Scientist: How does an antibody grip a surface that mixes acidic and basic side chains with greasy leucines and exposed backbone? Every polar group it buries gives up water and needs a partner in return. That is the problem at this helix-and-loop site on a chorismate mutase from Chloroflexota.

The target sequence is: MKNLPENTSNVCGIRGATTAKENSKSAIINATTELLEKLTSENDVSLDSIAAVFFTTTNDLNAEFPAAAARKLGWLDIPLLGSLEIDVPNAPQYCIRVMILINTQKTNTEIKHIYLHGAQDLRNRKPT

The starting antibody Fv is: VH: QVQLQQSGPELVKPGASVKMSCKASGYTSNYYIMGWVKQRTGQGLEWIGEIIMVSGYSYYNEKFKDKATLTADKSSNTAYMQLSSLTSEDSAVYFCARSNLRDPYGMDYWGQGTTVTVSS VL: DIELTQSPASLSASVGETVTITCRASGNINNRLAWYQQKQGKSPQLLVYKASILADGVPSRFSGSGSGTQYSLKINSLQPEDFGSYYCQHHRGYKKVTFGGGTKLEIK

The predicted pose of the binder on its target:
Amino acid sequence: MKNLPENTSNVCGIRGATTAKENSKSAIINATTELLEKLTSENDVSLDSIAAVFFTTTNDLNAEFPAAAARKLGWLDIPLLGSLEIDVPNAPQYCIRVMILINTQKTNTEIKHIYLHGAQDLRNRKPT
Amino acid sequence: QVQLQQSGPELVKPGASVKMSCKASGYTSNYYIMGWVKQRTGQGLEWIGEIIMVSGYSYYNEKFKDKATLTADKSSNTAYMQLSSLTSEDSAVYFCARSNLRDPYGMDYWGQGTTVTVSS
Amino acid sequence: DIELTQSPASLSASVGETVTITCRASGNINNRLAWYQQKQGKSPQLLVYKASILADGVPSRFSGSGSGTQYSLKINSLQPEDFGSYYCQHHRGYKKVTFGGGTKLEIK
């Protein structure tokens, strides 16, 4: 037994969501920057481990791409994709959601998902 | 080997502004963060802020957001800090220090410091 | 905001002794802690990052340890060149960087 292969990385997803104060470039950038910083710090993520980042916004946020916050943070070699969120009735307004795919030694249960401001209810949403 | 060369000492009057520089040499990559640190005589280190060289995006300690302005010229690998409305409390040595943008867990190269003296 | 409380503020020791300097964070910093040495009149130099990884060229008599909110720098068998000031630092990318208040290590 053996010489097992040395360290292999797994792919894990880190989810997060937040709200912007208003539909403006600065509000979208500030909210997204805060969310990205907390997602990476709480999960001990280096930029070299990030495979891709996906963003969605609700349709009331169109003043700027959330991905611009990642570019300002220097995430220039990381694939970024933005999209519109599914327009479900009674979902939070002014909401920015993020999924970060990382290469990591962590398991899915060790990943900390982050929900800020008006998006905090998304963590605990229950069917009715 | 990376070296950070800072501009020379400054003697300035209260109310004036000063702009100092920090030039990186020895390797040309723009993928680093340049931080700025204040140290008054006999005192500890105080983080002022940082600038991401490749993007020009800067972030400030709230205490310094109205005092310091960080800029960069990535074609010359030079970062700048301007201090405005100088008072005697601004007399200090100011260091620039680099972090790797991809793995920013420490400031691995430091400039020699720029001494600013604000005299009445 | 994360504050770092470094202790002791000053410490006297003899060559050959072992000393420990501590750094306590006001909240969990997930090993995002560095240690620096600053000799009088000189720039700081990185000793340890990620709480426990020695920077290139740092002697093995230095070691960092800790997790969560409690971190330590240990210096085994002090040498004459080890006297000076030591600072811990929390580094969280671009949002916040905080230094401890420092520990001055003097020759007894």
């Amino acid at each position: 037994m053996k010489n097992l292969p040395e360290n292999t990385s797994n792919v894990c997803g880190i989810r997060g969501a937040t709200t912007a104060k208003e539909n403006s470039k600065s509000a979208i950038i500030n909210a997204t920057t805060e969310l990205l910083e907390k997602l990476t710090s709480e999960n001990d993520v280096s930029l070299d481990s990030i495979a891709a980042v996906f963003f969605t916004t609700t349709n009331d946020l169109n003043a700027e791409f959330p991905a611009a916050a990642a570019r300002k943070l220097g995430w220039l070699d990381i694939p970024l994709l933005g999209s519109l969120e599914i327009d479900v009735p009674n979902a939070p307004q002014y909401c920015i959601r993020v999924m970060i795919l990382i290469n990591t030694q962590k398991t899915n249960t060790e990943i900390k998902h982050i929900y800020l401001h008006g998006a905090q209810d998304l963590r605990n949403r229950k069917p009715t | 080997q990376v070296q950070l060369q800072q501009s020379g000492p400054e003697l300035v009057k209260p109310g004036a502004s000063v702009k100092m520089s920090c030039k990186a040499s020895g390797y040309t990559s723009n993928y680093y963060i340049m931080g700025w640190v204040k140290q008054r005589t006999g005192q500890g280190l105080e983080w002022i802020g940082e600038i991401i060289m490749v993007s020009g995006y800067s972030y400030y300690n709230e205490k310094f957001k109205d005092k310091a302005t960080l800029t960069a010229d990535k074609s010359s690998n030079t970062a700048y800090m301007q201090l405005s409305s100088l008072t005697s409390e601004d007399s200090a040595v100011y260091f620039c220090a680099r972090s790797n943008l991809r793995d920013p867990y420490g400031m691995d190269y430091w400039g020699q410091g720029t001494t600013v003296t604000v005299s009445s | 905001d994360i504050e770092l409380t470094q202790s002791p503020a000053s410490l006297s020791a003899s060559v050959g002794e072992t000393v420990t300097i501590t750094c306590r964070a006001s909240g969990n910093i997930n090993n995002r802690l560095a240690w620096y040495q600053q000799k009088q009149g000189k720039s700081p130099q990185l000793l340890v990052y990620k709480a426990s990884i020695l920077a290139d060229g740092v002697p093995s008599r230095f070691s960092g340890s800790g997790s969560g909110t409690q971190y330590s720098l240990k210096i085994n068998s002090l040498q004459p060149e080890d006297f000076g000031s030591y600072y811990c630092q929390h580094h969280r990318g671009y949002k916040k960087v905080t230094f401890g208040g420092g520990t001055k290590l003097e020759i007894k």

Colleague: All the structures and binding effects here come from computation, not measurement. Each trial is compared with the parent, the best design so far. Binder residues carry VH or VL, and the others belong to the target. Numbering runs sequentially along each chain, without an antibody scheme.

Scientist: VH Tyr57, in CDR-H2, rests against the target's Lys72 and Leu73. Is the VH Tyr57Leu version a better binder than the parent?

Colleague: No, it's predicted to be a poorer one. No reliable pose emerges, so its contacts are unknown. Leucine is still hydrophobic, but perhaps cannot cover this helix end as a broad ring does.

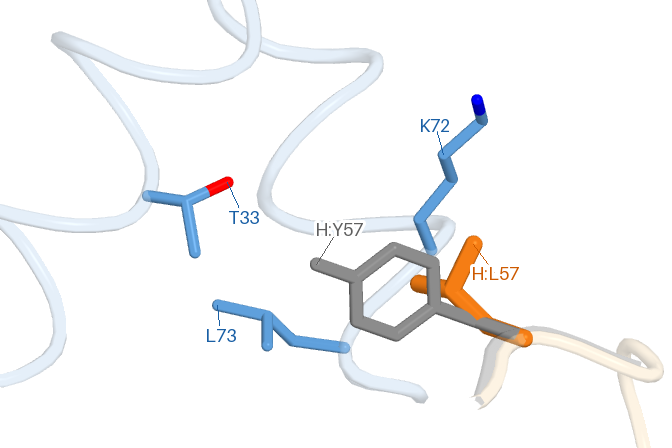
VH Tyr57Leu is overlaid on the parent's pose near Thr33, Lys72 and Leu73, with the old side chain gray, the new one orange and target residues blue. Here and below, any dashes link polar atoms that lie close in one sampled model; a bond that most other predictions lack is treated as absent in the text.

Scientist: VH Arg102, in CDR-H3, makes a backbone-to-backbone hydrogen bond with Leu47, lies against Asp48, and forms salt bridges with Asp48 and Asp77. Does VH Arg102Gly impair binding?

Colleague: Yes, predicted binding is impaired, and the complex cannot be placed with confidence. Glycine offers the acids no side chain and may also loosen the loop.

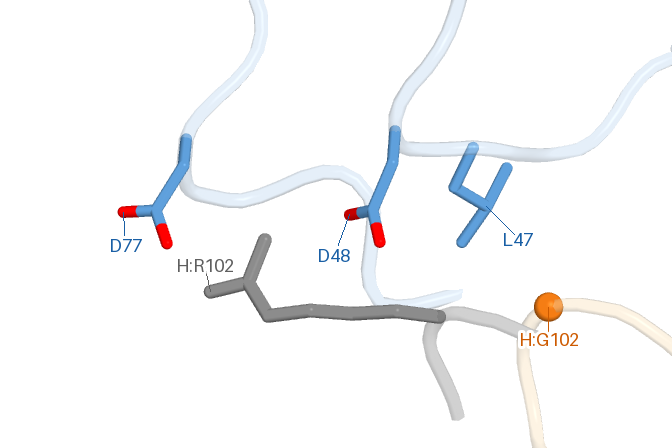
VH Arg102Gly is shown with the target's Leu47, Asp48 and Asp77.

Scientist: VL Arg32, in CDR-L1, hydrogen-bonds to the Thr40 backbone and pairs with Asp44. Does VL Arg32Ala bind less or more avidly than the parent?

Colleague: Less avidly, by prediction, with no dependable pose. A methyl group presumably leaves Asp44 without its partner.

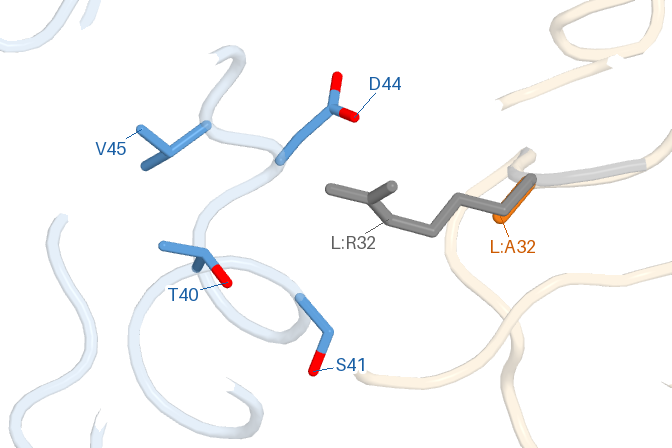
VL Arg32Ala is overlaid on the parent's pose near Thr40, Ser41, Asp44 and Val45.

Scientist: VH Arg102Tyr replaces the arginine that meets Leu47, Asp48 and Asp77 with a ring. Does this variant lose affinity?

Colleague: Yes, computed affinity is lost, and the binding geometry is uncertain. Bulk alone seems insufficient, and tyrosine may fit poorly beside Asp48.

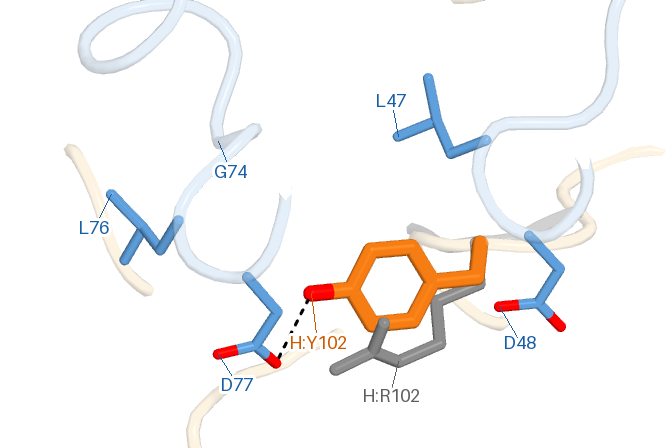
VH Arg102Tyr appears with the target's Leu47, Asp48, Gly74, Leu76 and Asp77.

Scientist: VL Arg32Leu puts a branched hydrocarbon where arginine reaches Thr40 and Asp44. Is that a better binder?

Colleague: No, it's modelled as a poorer binder, again without a trustworthy pose. Neither alanine nor leucine substitutes, which suggests that the position needs arginine's charge or reach.

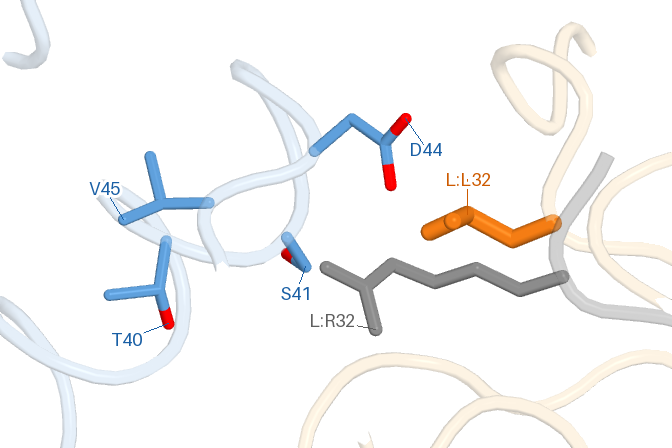
VL Arg32Leu is shown with the target's Thr40, Ser41, Asp44 and Val45.

Scientist: VH Ser55, in CDR-H2, touches Lys72 and hydrogen-bonds to its backbone, while VH Arg102 holds Leu47, Asp48 and Asp77. Does VH Ser55Thr/Arg102Lys impair binding?

Colleague: No, it greatly improves predicted binding and becomes the parent. VH Thr55 keeps serine's contacts. VH Lys102 keeps those with Leu47 and Asp48, drops Asp77, and adds a hydrogen bond from its backbone to Ser46. Elsewhere, VH Tyr31 gains a hydrogen bond to the Gly74 backbone, and VH Leu101 stops packing against Gly74. Threonine's branch may steady its loop, or lysine may seat CDR-H3 better, but the trial cannot separate the swaps.

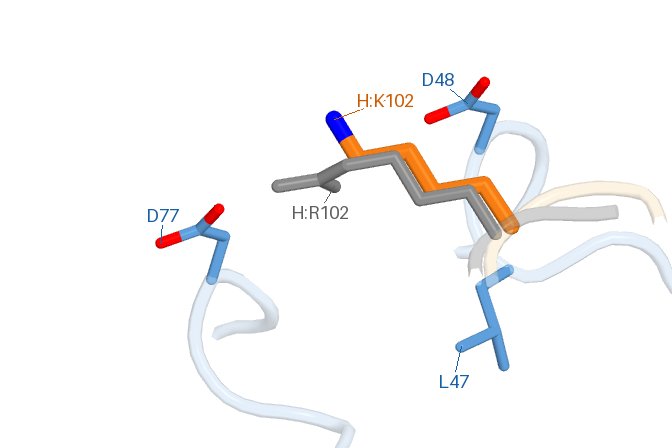
VH Arg102Lys is shown with the target's Leu47, Asp48 and Asp77.

Scientist: VH Tyr31, in CDR-H1, has that bond to Gly74 and leans on Leu76. Does VH Tyr31Lys bind less or more avidly?

Colleague: Less avidly, the prediction says. The lysine forms a salt bridge with Asp77, and VL Arg32 gains a hydrogen bond to the Ser41 backbone. These apparently fail to repay the loss of tyrosine's packing and hydrogen bond.

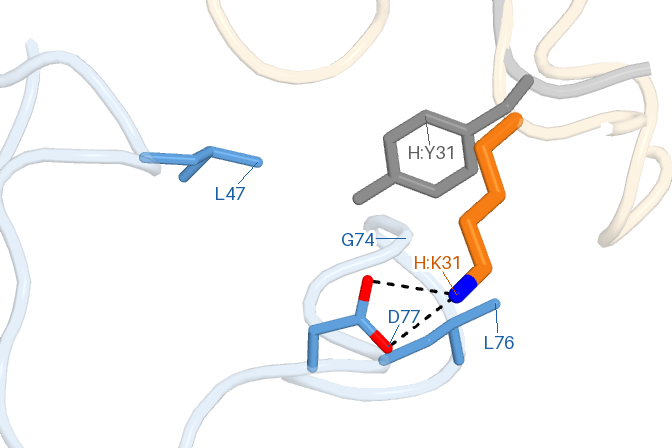
VH Tyr31Lys appears with the target's Leu47, Gly74, Leu76 and Asp77.

Scientist: VH Tyr31Trp/VL Arg92Tyr changes that same partner of Gly74 and Leu76, plus a CDR-L3 arginine that only grazes Ser41 and Glu42. Does it lose affinity?

Colleague: Yes, a large loss is predicted. VH Trp31 still meets Leu76 but lacks the Gly74 bond. VL Tyr92 lies against Thr40 and Ser41 and hydrogen-bonds to the backbones of Thr40 and Val45. VH Lys102 also pairs with Asp77, and VL Tyr94 contacts Glu37. The lost Gly74 bond could matter, as with lysine, but the contacts hardly explain so large a drop, and neither swap can be blamed alone.

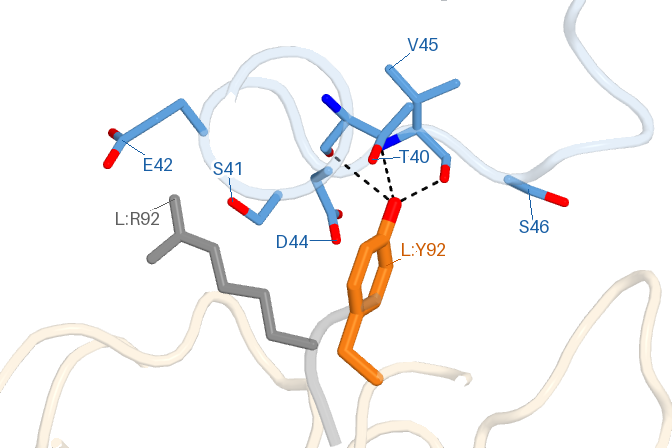
VL Arg92Tyr is shown with target residues including Thr40, Ser41, Glu42 and Val45.

Scientist: VL Lys95, in CDR-L3, forms a salt bridge with Glu37. Is the VL Lys95Ser version a better binder?

Colleague: Yes, it's predicted to be the better binder, and it is carried forward. Serine simply sits against Glu37. Exposed salt bridges often earn little, and in the starting design this lysine lies near the target's Lys38, so the swap may relieve repulsion.

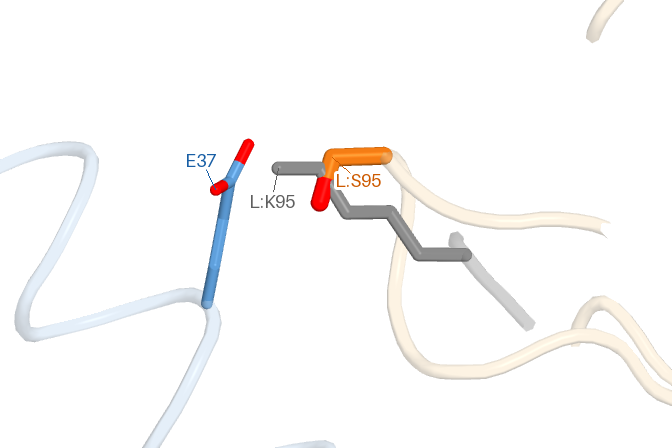
VL Lys95Ser is shown beside the target's Glu37.

Scientist: In the same loop, VL Gly93 scarcely reaches Ser41. Does VL Gly93Leu impair binding?

Colleague: No, it improves modelled binding and joins the parent. Leucine nestles against Thr40 and Leu47, probably burying nonpolar surface that glycine leaves open. Among the shifts elsewhere, VH Tyr57 gains a hydrogen bond to Glu37, and VL Arg92 trades a salt bridge with Glu42 for packing against Asp44.

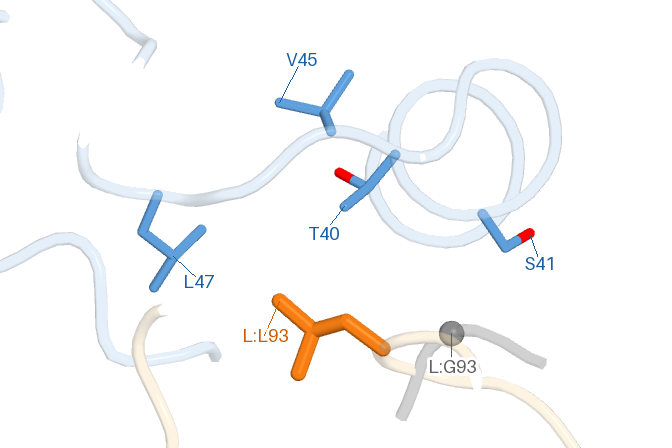
VL Gly93Leu appears with the target's Thr40, Ser41, Val45 and Leu47.

Scientist: VH Met53 in CDR-H2 and VH Asn100 in CDR-H3 have no lasting target contact. Does VH Met53Ala/Asn100Asp bind less or more avidly?

Colleague: It's expected to bind less avidly. Neither new residue makes steady contact either, so the contacts don't explain it. Loop shape or the added negative charge might be responsible.

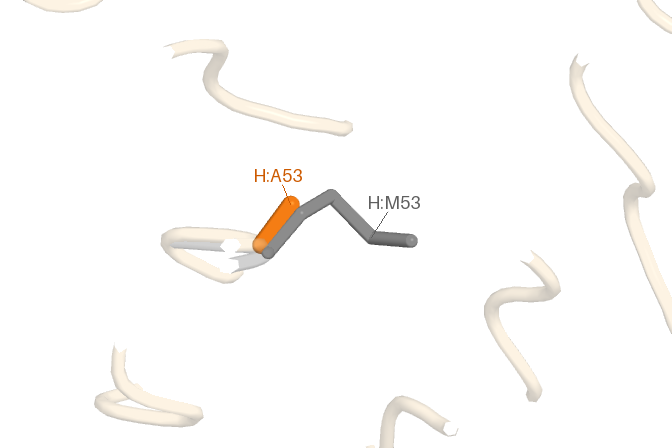
VH Met53Ala is shown with no target residue close enough to draw.

Scientist: VH Lys102 has its backbone bond with Leu47, and both touches and forms a salt bridge with Asp48. Does VH Lys102His lose affinity?

Colleague: No, predicted affinity is roughly preserved, and the parent keeps lysine. Histidine retains the backbone bond and packing, with a hydrogen bond to Asp48 replacing the salt bridge. A well-fitting polar partner may therefore be enough, even without a full charge.

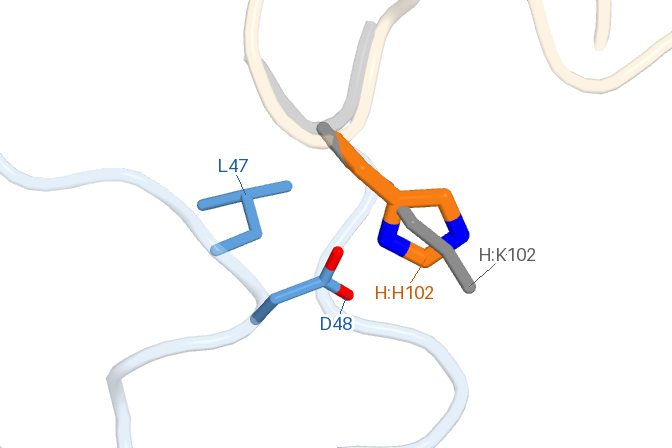
VH Lys102His is shown with the target's Leu47 and Asp48.

Scientist: VH Thr55 sits against Lys72 and hydrogen-bonds to its backbone. Is the VH Thr55Lys version a better binder?

Colleague: No, it's predicted to be far poorer, and no convincing pose is found. Lysine lacks the short-reach hydroxyl of serine and threonine, and Arg71 and Lys72 may repel it.

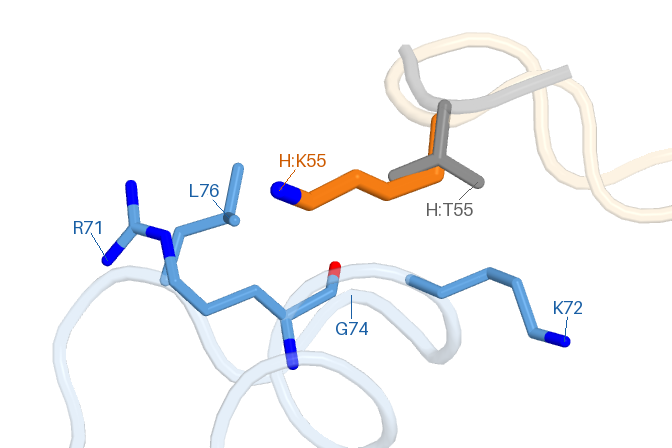
VH Thr55Lys is overlaid on the parent's pose near Arg71, Lys72, Gly74 and Leu76.

Scientist: VH Leu101, in CDR-H3, just brushes Leu47, Leu73 and Gly74, while VL Arg32 lies against Asp44 in a salt bridge. Does VH Leu101Arg/VL Arg32Ser impair binding?

Colleague: Yes, computed binding is severely impaired. VH Arg101 contacts Leu47, but VL Ser32 hardly reaches Asp44. VH Tyr31 exchanges its Gly74 bond for a hydrogen bond and packing with Asp77, and VL Leu93 leaves Thr40. Harm from losing the salt bridge would fit the other VL Arg32 swaps, though either change could contribute.

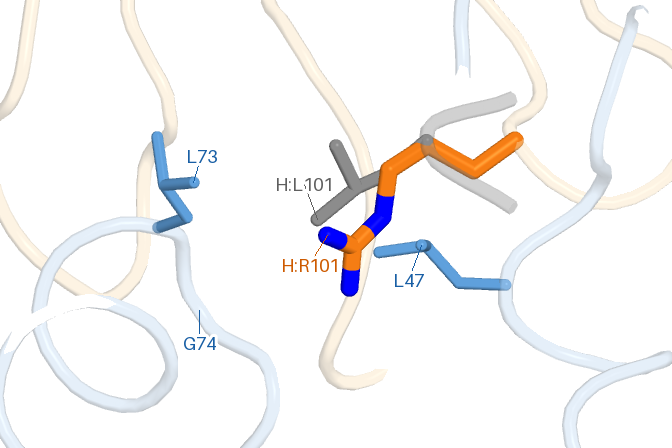
VH Leu101Arg is shown near Leu47, Leu73 and Gly74, with the parent overlaid on the variant's pose.

Scientist: Which design is best overall?

Colleague: The one carrying VH Ser55Thr/Arg102Lys and VL Gly93Leu/Lys95Ser. It is predicted to bind far better than the start, with a confidently modelled interface.

Its sequence is: VH: QVQLQQSGPELVKPGASVKMSCKASGYTSNYYIMGWVKQRTGQGLEWIGEIIMVTGYSYYNEKFKDKATLTADKSSNTAYMQLSSLTSEDSAVYFCARSNLKDPYGMDYWGQGTTVTVSS VL: DIELTQSPASLSASVGETVTITCRASGNINNRLAWYQQKQGKSPQLLVYKASILADGVPSRFSGSGSGTQYSLKINSLQPEDFGSYYCQHHRLYSKVTFGGGTKLEIK

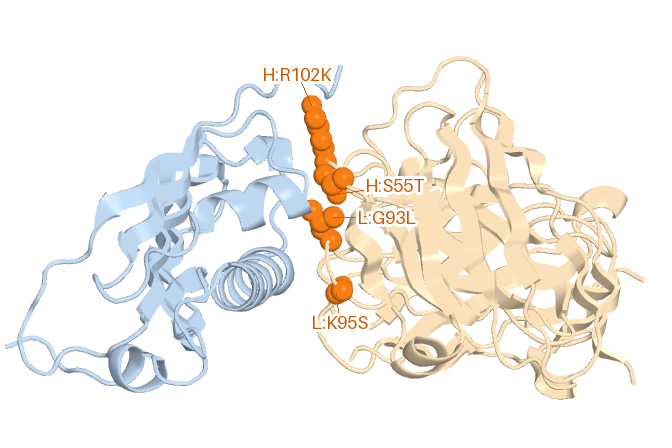
The final complex has the target in pale blue, the binder in pale orange and the side chains that differ from the start as orange spheres.

Scientist: So what does this target want from a binder?

Colleague: The predictions favor polar partners along the acidic stretch. Asp44 takes salt bridges from VL Arg32 and VL Arg92, while lysine or histidine at VH 102 meets Asp48 and holds Leu47 backbone to backbone. They also favor hydroxyls facing exposed backbone, with VH Thr55 at Lys72 and VH Tyr31 at Gly74.

For packing, they favor VH Tyr57 across Lys72 and Leu73, and VL Leu93 against Thr40 and Leu47. VH Ile52 and VL Tyr94 also cover Leu73, and VH Val54 covers Leu76, though no trial varies them. Beside Glu37, serine is preferred to lysine at VL 95.

They disfavor lysine at VH 31 or VH 55, leucine at VH 57, glycine or tyrosine at VH 102, and shorter, uncharged replacements for VL Arg32. Extra contacts or a new salt bridge do not by themselves mean better predicted binding, so weigh each against what the swap removes.